# Nanobody variants against XisI

The target is the XisI protein of a Poribacteria bacterium, possibly a single domain of it. Its site combines nonpolar and aromatic side chains with several acidic ones, spread over helices, strands and loops. All structures and shifts in binding described here come from prediction, not experiment.

Target sequence: MDRQRVVGRDYPSIIKQILTEYSQIKPANGEFEQEVIFDDTGKHYQLLQIGWIEGKKRVFRPVIHIDIKEDRIWIQYDGIEDGVTRELLAAGIPKDKIVLGFHSPSMRKYTEYAVE

Starting nanobody: EVQLVESGGGLVQPGGSLRLSCAASGRTFSIFRMGWFRQAPGQEREFVALINTKLGTTDYSDSAKGRFTISRDNAKNTVYLQMNSLKPEDTGVYFCAARAFLSKDWDYWGQGTQVTVSS

Structure prediction before any mutation:
Amino acid sequence: MDRQRVVGRDYPSIIKQILTEYSQIKPANGEFEQEVIFDDTGKHYQLLQIGWIEGKKRVFRPVIHIDIKEDRIWIQYDGIEDGVTRELLAAGIPKDKIVLGFHSPSMRKYTEYAVE
Amino acid sequence: EVQLVESGGGLVQPGGSLRLSCAASGRTFSIFRMGWFRQAPGQEREFVALINTKLGTTDYSDSAKGRFTISRDNAKNTVYLQMNSLKPEDTGVYFCAARAFLSKDWDYWGQGTQVTVSS
């Protein structure tokens, strides 16, 4: 999907579009589905993977979880190899608005992203 | 079930160029990354280049950087490896590979195409 970037404003719409795009990528074996959960009131946005491995082992896990807190975008879980930060940057969100929430507070200061 | 078919290999002199192609068919909608690996006789298969099919971002091994370019034709589910300034150490079988979304492994492999760089 080709998306034009609007700088700095509608973070929920940007996040929901990114997660929706990933939810449309079908798994190879067909035993998995991706579901999105969007809570605009609480500013919580999640992509889940749900299914089975070889018809026997239950899969129910987050793929991406993003919160918006005080005008910052918190990546609480990032299960994609390239990192969801690349999607946010490509959408024009500046690095100082992104928090790598999956890092401990002490580790965040060694990144180029916001610490809080 | 995804099938990958490589083409474009051959014999070339040092300093020459080749363009490899890899056509993907079947259930290609699940593919998130495509890439190239190579294997010389008696050595392990090594990473050469990859491309992210959603963002178009690329990554290269140190030996490929600056000389090889991976690209993708989104309309044809085909990736290319443009190899310039070829050296004898580039000789080997080049394999196309694809990785499904959220997979931890390269799930699909072609049968390979031979590249020989020799005088």

Numbering is sequential along each chain, not by an antibody scheme. Initially, the binder's Phe32 (CDR1) and Phe101 (CDR3) lie against target Tyr22 and Ile25, while its Arg33, Lys54 and Arg99 pair with acidic target residues. Every change is in the binder and is made to the current lead, at first the starting design.

Variant 1. Changing arginine 33 to glutamate in CDR1 is computed to be unfavorable. Arg33 forms salt bridges with target Glu81 and Asp82, so an acid here probably replaces attraction with repulsion. The variant cannot be placed reliably on the target and is dropped.

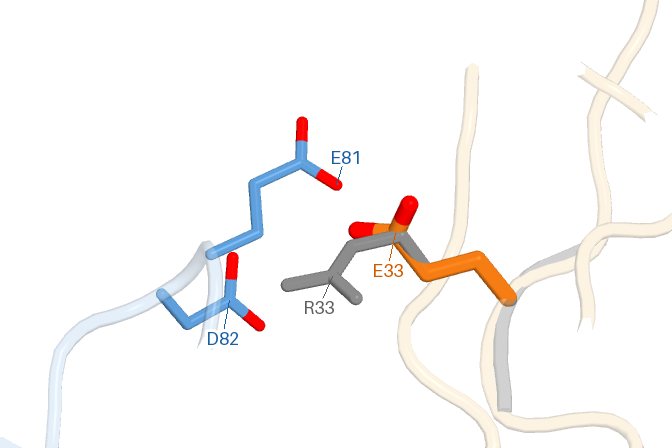
Arginine 33 (gray) to glutamate (orange) beside target Glu81 and Asp82 (blue), overlaid on the earlier pose. Each close-up shows one of several predicted models, with close polar atoms joined by dashes; the text counts only contacts that most of the models share.

Variant 2. With phenylalanine 32 to leucine, lysine 54 to tyrosine and phenylalanine 101 to tryptophan, the modelled interface deteriorates. Both phenylalanines cover target Tyr22 and Ile25, and Lys54 in CDR2 pairs with target Glu21 and Glu87. Altered fit or lost charge could be responsible, but no dependable pose emerges to distinguish them.

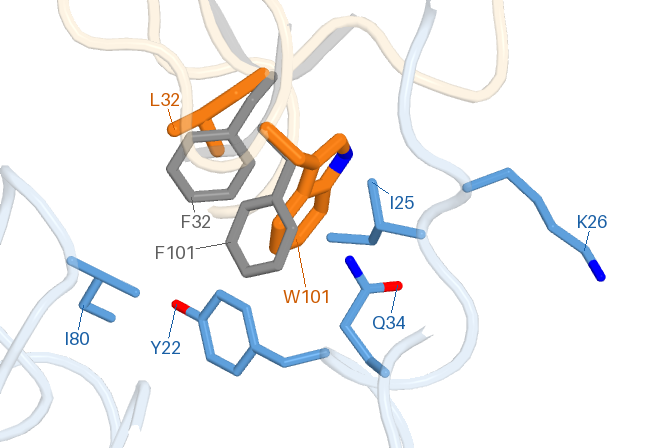
Phenylalanine 101 to tryptophan and phenylalanine 32 to leucine near target Tyr22, Ile25 and Ile80, overlaid on the earlier pose.

Variant 3. Changing phenylalanine 29 to arginine in CDR1 improves the modelled interface. Both side chains rest against target Lys26. Elsewhere, binder Phe32 gains target Ile80, and binder Arg33 trades its salt bridge with target Glu81 for a hydrogen bond to that backbone, while nearing target Arg86. Binder Asn52 loses its bond to target Asp82. These mixed shifts do not clearly explain the gain. The variant becomes the current lead.

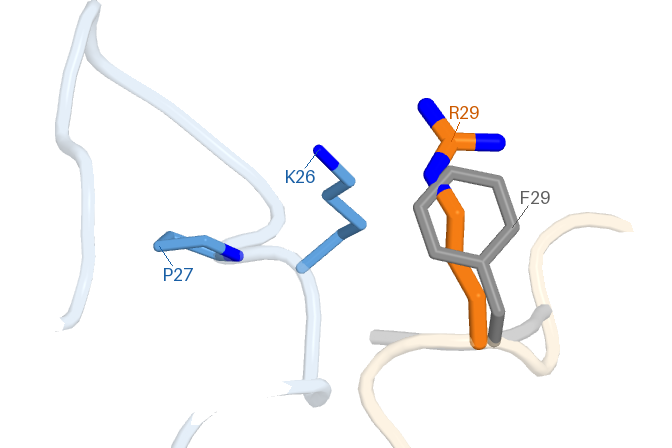
Phenylalanine 29 to arginine beside target Lys26 and Pro27.

Variant 4. Phenylalanine 32 to leucine, threonine 53 to valine and lysine 54 to isoleucine are together computed to be favorable. Leu32 keeps target Tyr22 but gives up Ile80, and position 53 makes no lasting contact in either form. Lys54 by now touches only target Ile25, whereas Ile54 also reaches Glu21 and Tyr22. This broader nonpolar coverage may help, although no change is isolated. All three are carried forward.

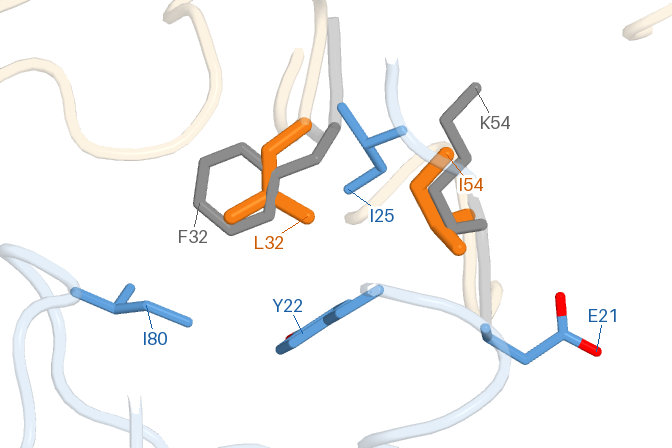
Phenylalanine 32 to leucine and lysine 54 to isoleucine with target Glu21, Tyr22, Ile25 and Ile80.

Variant 5. The changes are arginine 33 to leucine, threonine 57 to tryptophan, aspartate 59 to glutamate and lysine 104 to glutamine, and the modelled interface deteriorates sharply. In the current lead, these residues bond to a charged stretch of the target: Arg33 to Asp82 and Glu87, Thr57 to Glu87, Asp59 to Arg86, and Lys104 to Glu81. Disturbing them together may be why the pose becomes uncertain.

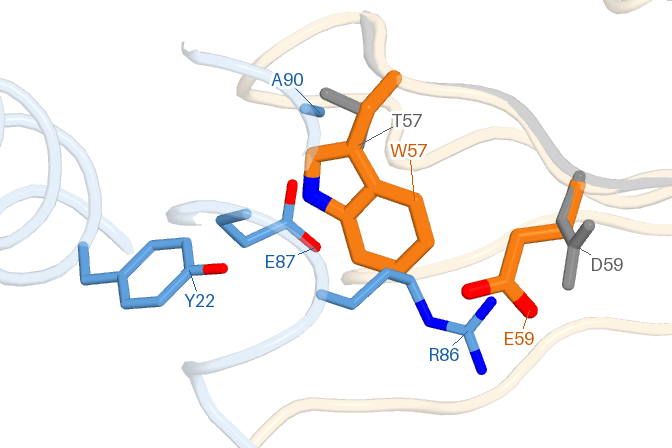
Threonine 57 to tryptophan and aspartate 59 to glutamate near target Arg86, Glu87 and Ala90, overlaid on the earlier pose.

Variant 6. Combining serine 30 to asparagine, leucine 55 to glutamine and phenylalanine 101 to proline is computed to be highly unfavorable. Ser30 touches target Ala28, Leu55 lies across target Ile18, Glu21, Tyr22 and Glu87, and Phe101 spans target Tyr22, Ile25, Gln34, Val63 and Ile80. The variant has no reliable placement, plausibly because polar glutamine and compact proline cover these surfaces poorly.

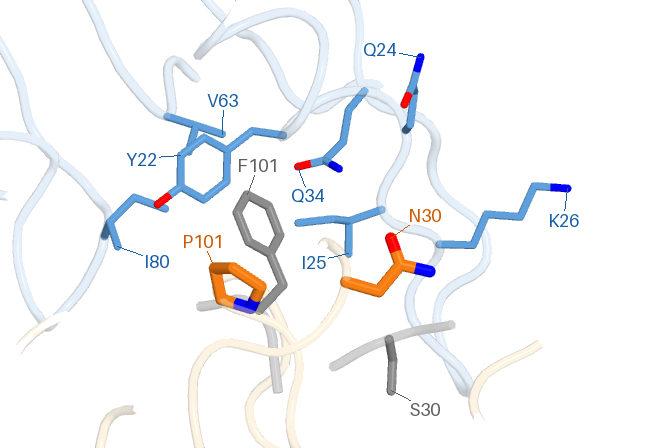
Phenylalanine 101 to proline and serine 30 to asparagine near target Tyr22, Ile25, Lys26 and Ile80.

Variant 7. On changing asparagine 52 to threonine in CDR2, the modelled interface deteriorates markedly. Asn52 hydrogen-bonds to target Tyr22 and Glu87, while the shorter threonine keeps only Glu87. Binder Arg33 also loses its salt bridge to target Glu87, and binder Leu55 leaves target Tyr22. New contacts from binder Leu50 and Thr57 to target Arg86 apparently fail to compensate in this setting.

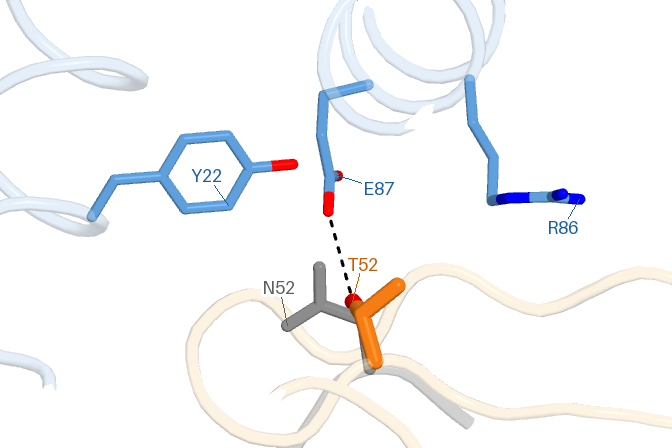
Asparagine 52 to threonine with target Tyr22, Arg86 and Glu87.

Variant 8. Arginine 33 to lysine, asparagine 52 to isoleucine and threonine 57 to methionine prove strongly unfavorable in the computation. Each original residue bonds to target Glu87. Lysine preserves the charge, but isoleucine and methionine cannot donate side-chain hydrogen bonds, which may leave that acid poorly paired. The pose is unresolved.

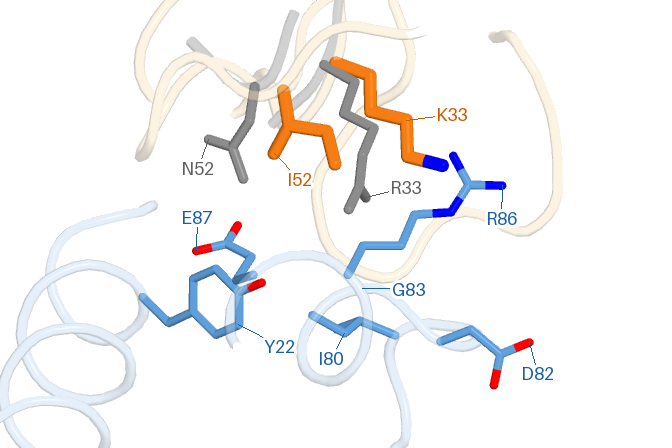
Arginine 33 to lysine and asparagine 52 to isoleucine near target Tyr22, Asp82, Arg86 and Glu87.

Variant 9. With leucine 32 to isoleucine, threonine 57 to glutamine, phenylalanine 101 to leucine and leucine 102 to isoleucine, the modelled interface deteriorates greatly. Leu32 sits against target Tyr22, Thr57 bonds to target Glu87, and Phe101 and Leu102 share target Val63 and Ile80. The nonpolar positions stay nonpolar, so shape may matter, but no credible pose is available to confirm this.

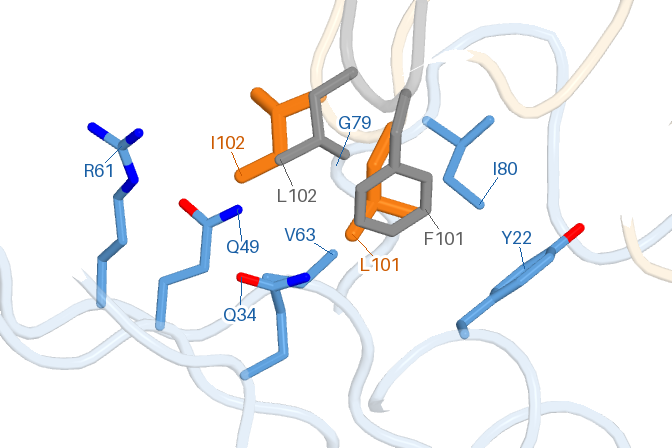
Phenylalanine 101 to leucine and leucine 102 to isoleucine near target Tyr22, Val63 and Ile80.

Variant 10. Leucine 32 to arginine, phenylalanine 101 to valine and leucine 102 to proline are computed to be very unfavorable. The original residues jointly cover the target's hydrophobic patch around Tyr22, Val63 and Ile80. Adding a charge there, shrinking the ring and constraining CDR3 could each contribute to the uncertain placement.

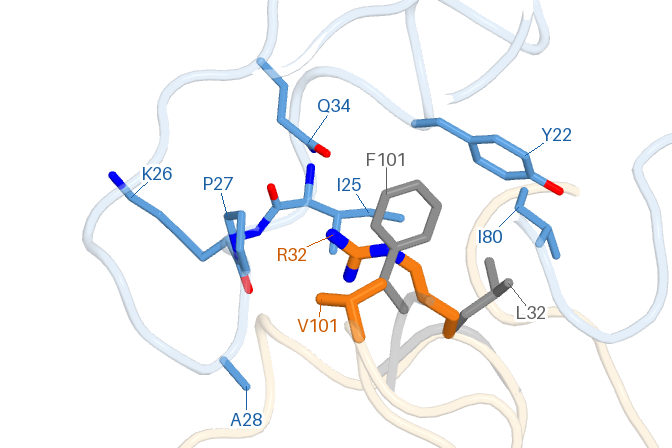
Phenylalanine 101 to valine and leucine 32 to arginine near target Tyr22, Ile25 and Ile80, overlaid on the earlier pose.

Variant 11. With arginine 33 to glutamine, asparagine 52 to threonine, isoleucine 54 to arginine and aspartate 105 to glycine, the modelled interface improves. Arg54 gives up target Tyr22 but lies along Glu21, Gln24 and Ile25 and forms a salt bridge with Glu21. Gln33 only grazes target Arg86, forfeiting the bridges to Asp82 and Glu87 but removing a close pairing of positive charges. Thr52 bonds to target Glu87, and position 105 has no stable contact before or after. Threonine 52 is unfavorable alone in variant 7, so its effect seems to depend on the accompanying changes. All four enter the current lead.

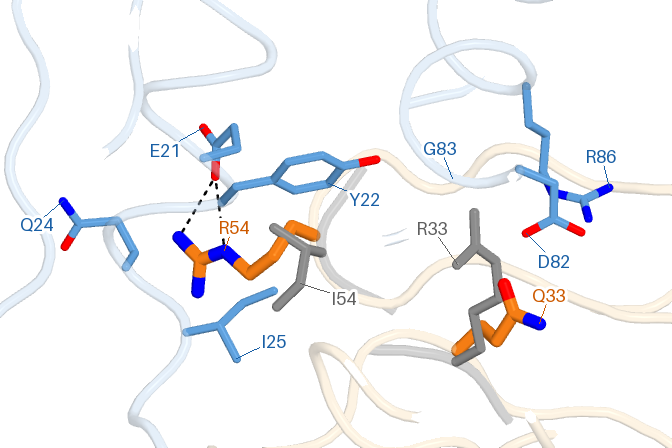
Isoleucine 54 to arginine and arginine 33 to glutamine with target Glu21, Gln24, Ile25, Asp82 and Arg86.

Variant 12. Leucine 32 to isoleucine, arginine 54 to glycine and arginine 99 to valine make the modelled interface deteriorate severely. Leu32 contacts target Tyr22, Arg54 pairs with target Glu21, and Arg99 in CDR3 engages target Asp82 and the Ile80 backbone. Removing both arginines probably costs polar anchors, and the pose is no longer well defined.

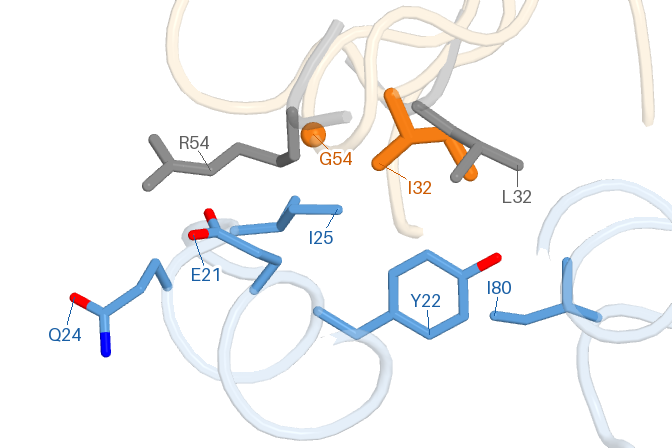
Arginine 54 to glycine and leucine 32 to isoleucine near target Glu21, Tyr22 and Ile25, overlaid on the earlier pose.

Variant 13. Changing lysine 104 to glutamate in CDR3 is computed to be strongly unfavorable. Lys104 lies against target Glu81 and forms a salt bridge with it. The reversal would set two acids side by side, a likely reason that the binder finds no settled position.

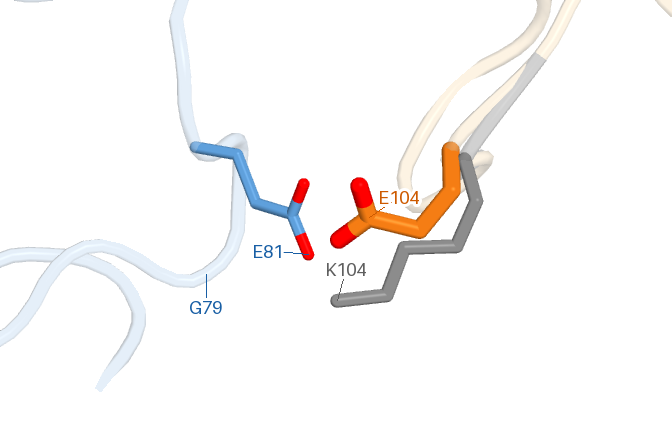
Lysine 104 to glutamate near target Gly79 and Glu81, overlaid on the earlier pose.

Variant 14. After leucine 50 to tyrosine, arginine 54 to asparagine and glycine 56 to phenylalanine, all in CDR2, the modelled interface deteriorates substantially. Tyr50 adds a hydrogen bond to target Arg86, and Phe56 reaches target Gln17, Ile18, Ala90 and Ala91, where glycine had no persistent contact. However, Asn54 merely brushes target Glu21, and binder Arg99 loses target Asp82 and Ile80. The lost salt bridges appear to outweigh the added surface.

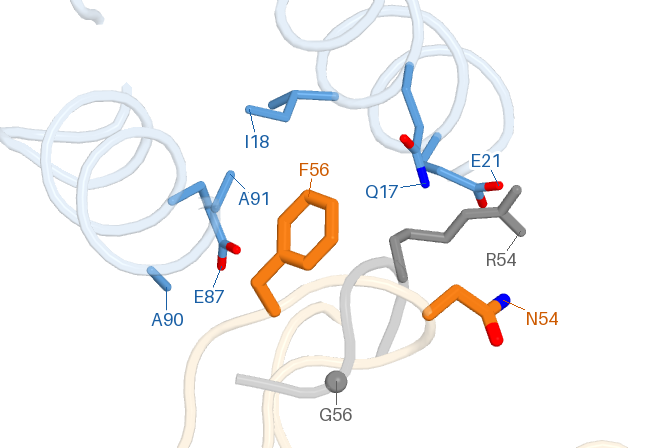
Glycine 56 to phenylalanine and arginine 54 to asparagine near target Ile18, Glu21 and Ala90, with the old binder overlaid on the new pose.

Variant 15. Leucine 55 to valine, glycine 56 to proline and lysine 104 to arginine are computed to be markedly unfavorable. Valine has less reach than Leu55, which spans target Gln17, Ile18, Glu21 and Glu87, and proline may distort CDR2. Arginine retains the charge that pairs with target Glu81, but without a trustworthy pose its effect is unknown.

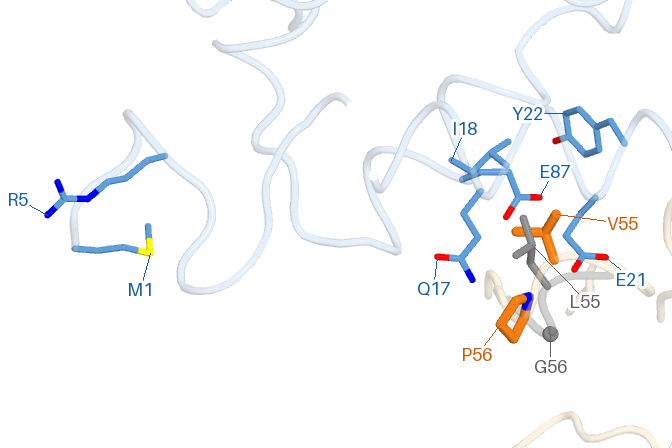
Leucine 55 to valine and glycine 56 to proline near target Gln17, Ile18, Glu21 and Glu87.

Variant 16. The modelled interface deteriorates with arginine 29 to serine, phenylalanine 101 to leucine and lysine 104 to aspartate. Ser29 preserves the backbone hydrogen bond to target Lys26. Leu101 keeps target Ile25 and Ile80 but loses Tyr22, Gln34 and Val63. Asp104 disengages from target Glu81, and binder Arg99 loses its bridge to target Asp82. The CDR3 losses are the likelier cause, though they do not explain why the decline is smaller than in variant 13.

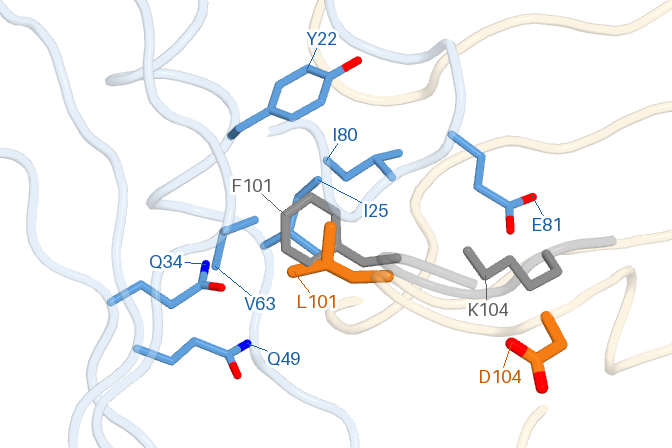
Phenylalanine 101 to leucine and lysine 104 to aspartate near target Tyr22, Val63, Ile80 and Glu81.

Variant 17. Together, leucine 50 to tyrosine, threonine 52 to proline, glycine 56 to glutamine and phenylalanine 101 to tyrosine are computed to be highly unfavorable. Leu50 rests on target Arg86, and Thr52 donates a hydrogen bond to target Glu87 that proline cannot make. Tyr101 would also bring a hydroxyl into a largely nonpolar patch. The pose is too doubtful to separate these effects.

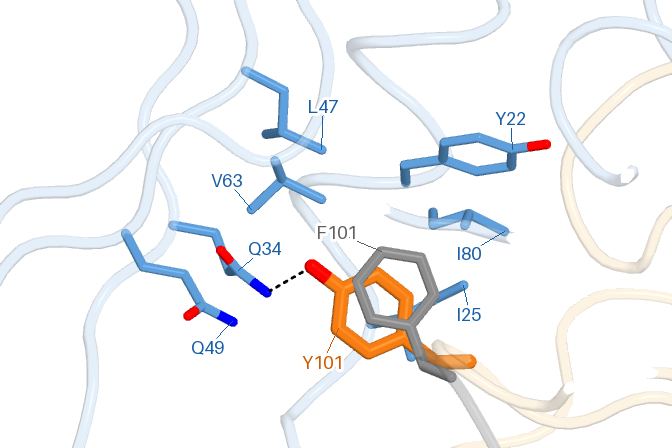
Phenylalanine 101 to tyrosine among target Tyr22, Ile25, Gln34, Val63 and Ile80.

Variant 18. With arginine 29 to glutamate, glutamine 33 to aspartate and leucine 55 to tyrosine, the modelled interface deteriorates steeply. The new acids might seem to suit target Lys26 and Arg86, which Arg29 and Gln33 adjoin, yet no reliable pose results. Asp33 may be repelled by target Asp82, or tyrosine may crowd the space Leu55 fills beside target Ile18.

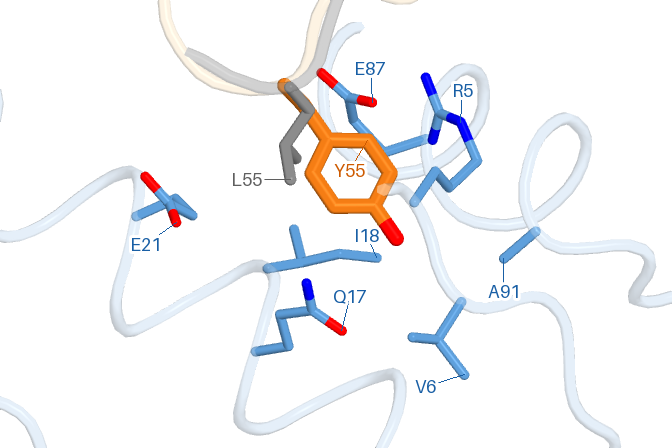
Leucine 55 to tyrosine near target Gln17, Ile18, Glu21 and Glu87.

Variant 19. Arginine 29 to serine, glutamine 33 to arginine, phenylalanine 101 to leucine and lysine 104 to aspartate are computed to be very unfavorable. The losses of variant 16 recur, the pose shifts, and binder Arg99 also loses the target Ile80 backbone. Arg33, the only difference from that variant, approaches target Arg86 without regaining a salt bridge. Repulsion between them plausibly accounts for the larger decline.

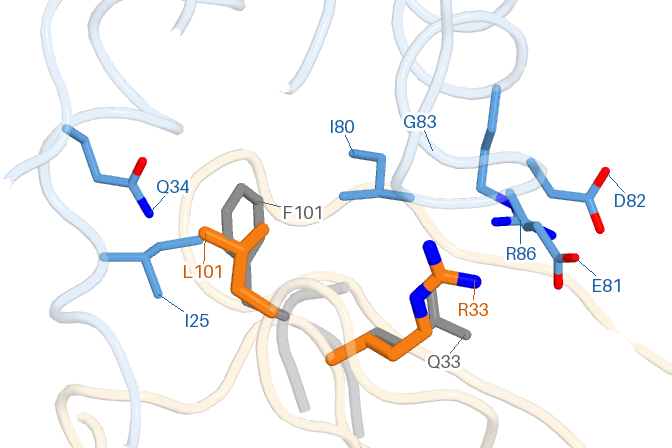
Phenylalanine 101 to leucine and glutamine 33 to arginine near target Ile25, Ile80, Asp82 and Arg86.

The best design is variant 11, whose modelled interface is confidently placed and greatly improved over the start. It carries Arg29, Leu32, Gln33, Thr52, Val53, Arg54 and Gly105.

Final sequence: EVQLVESGGGLVQPGGSLRLSCAASGRTRSILQMGWFRQAPGQEREFVALITVRLGTTDYSDSAKGRFTISRDNAKNTVYLQMNSLKPEDTGVYFCAARAFLSKGWDYWGQGTQVTVSS

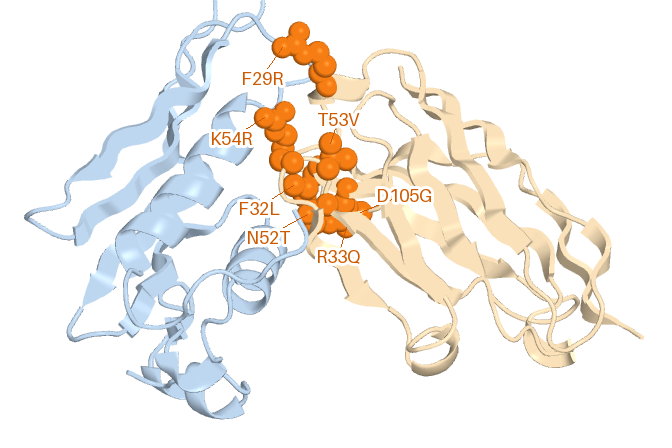
The final complex, with the target in pale blue, the binder in pale orange and side chains that differ from the start as orange spheres.

For this target, the predictions favor a hydrophobic center flanked by polar anchors. Binder Phe101 covers target Tyr22, Ile25, Val63 and Ile80, supported by Leu32 on target Tyr22, while Leu55 lies against the target helix at Ile18. Every variant replacing Phe101 or Leu55 fares worse, although neither is changed alone. Around them, the models favor positive side chains at binder positions 54, 99 and 104, facing target Glu21, Asp82 and Glu81 respectively, and small hydrogen-bond donors at 52 and 57, facing target Glu87. Arginine is favored over phenylalanine at binder position 29, for reasons the contacts leave unclear.

The predictions argue against acids at binder positions 33 and 104, and against trading salt bridges for extra nonpolar surface. They also disfavor combining Arg33 with Thr52 near target Arg86, where the best design has neutral Gln33, so these two binder positions are best judged together.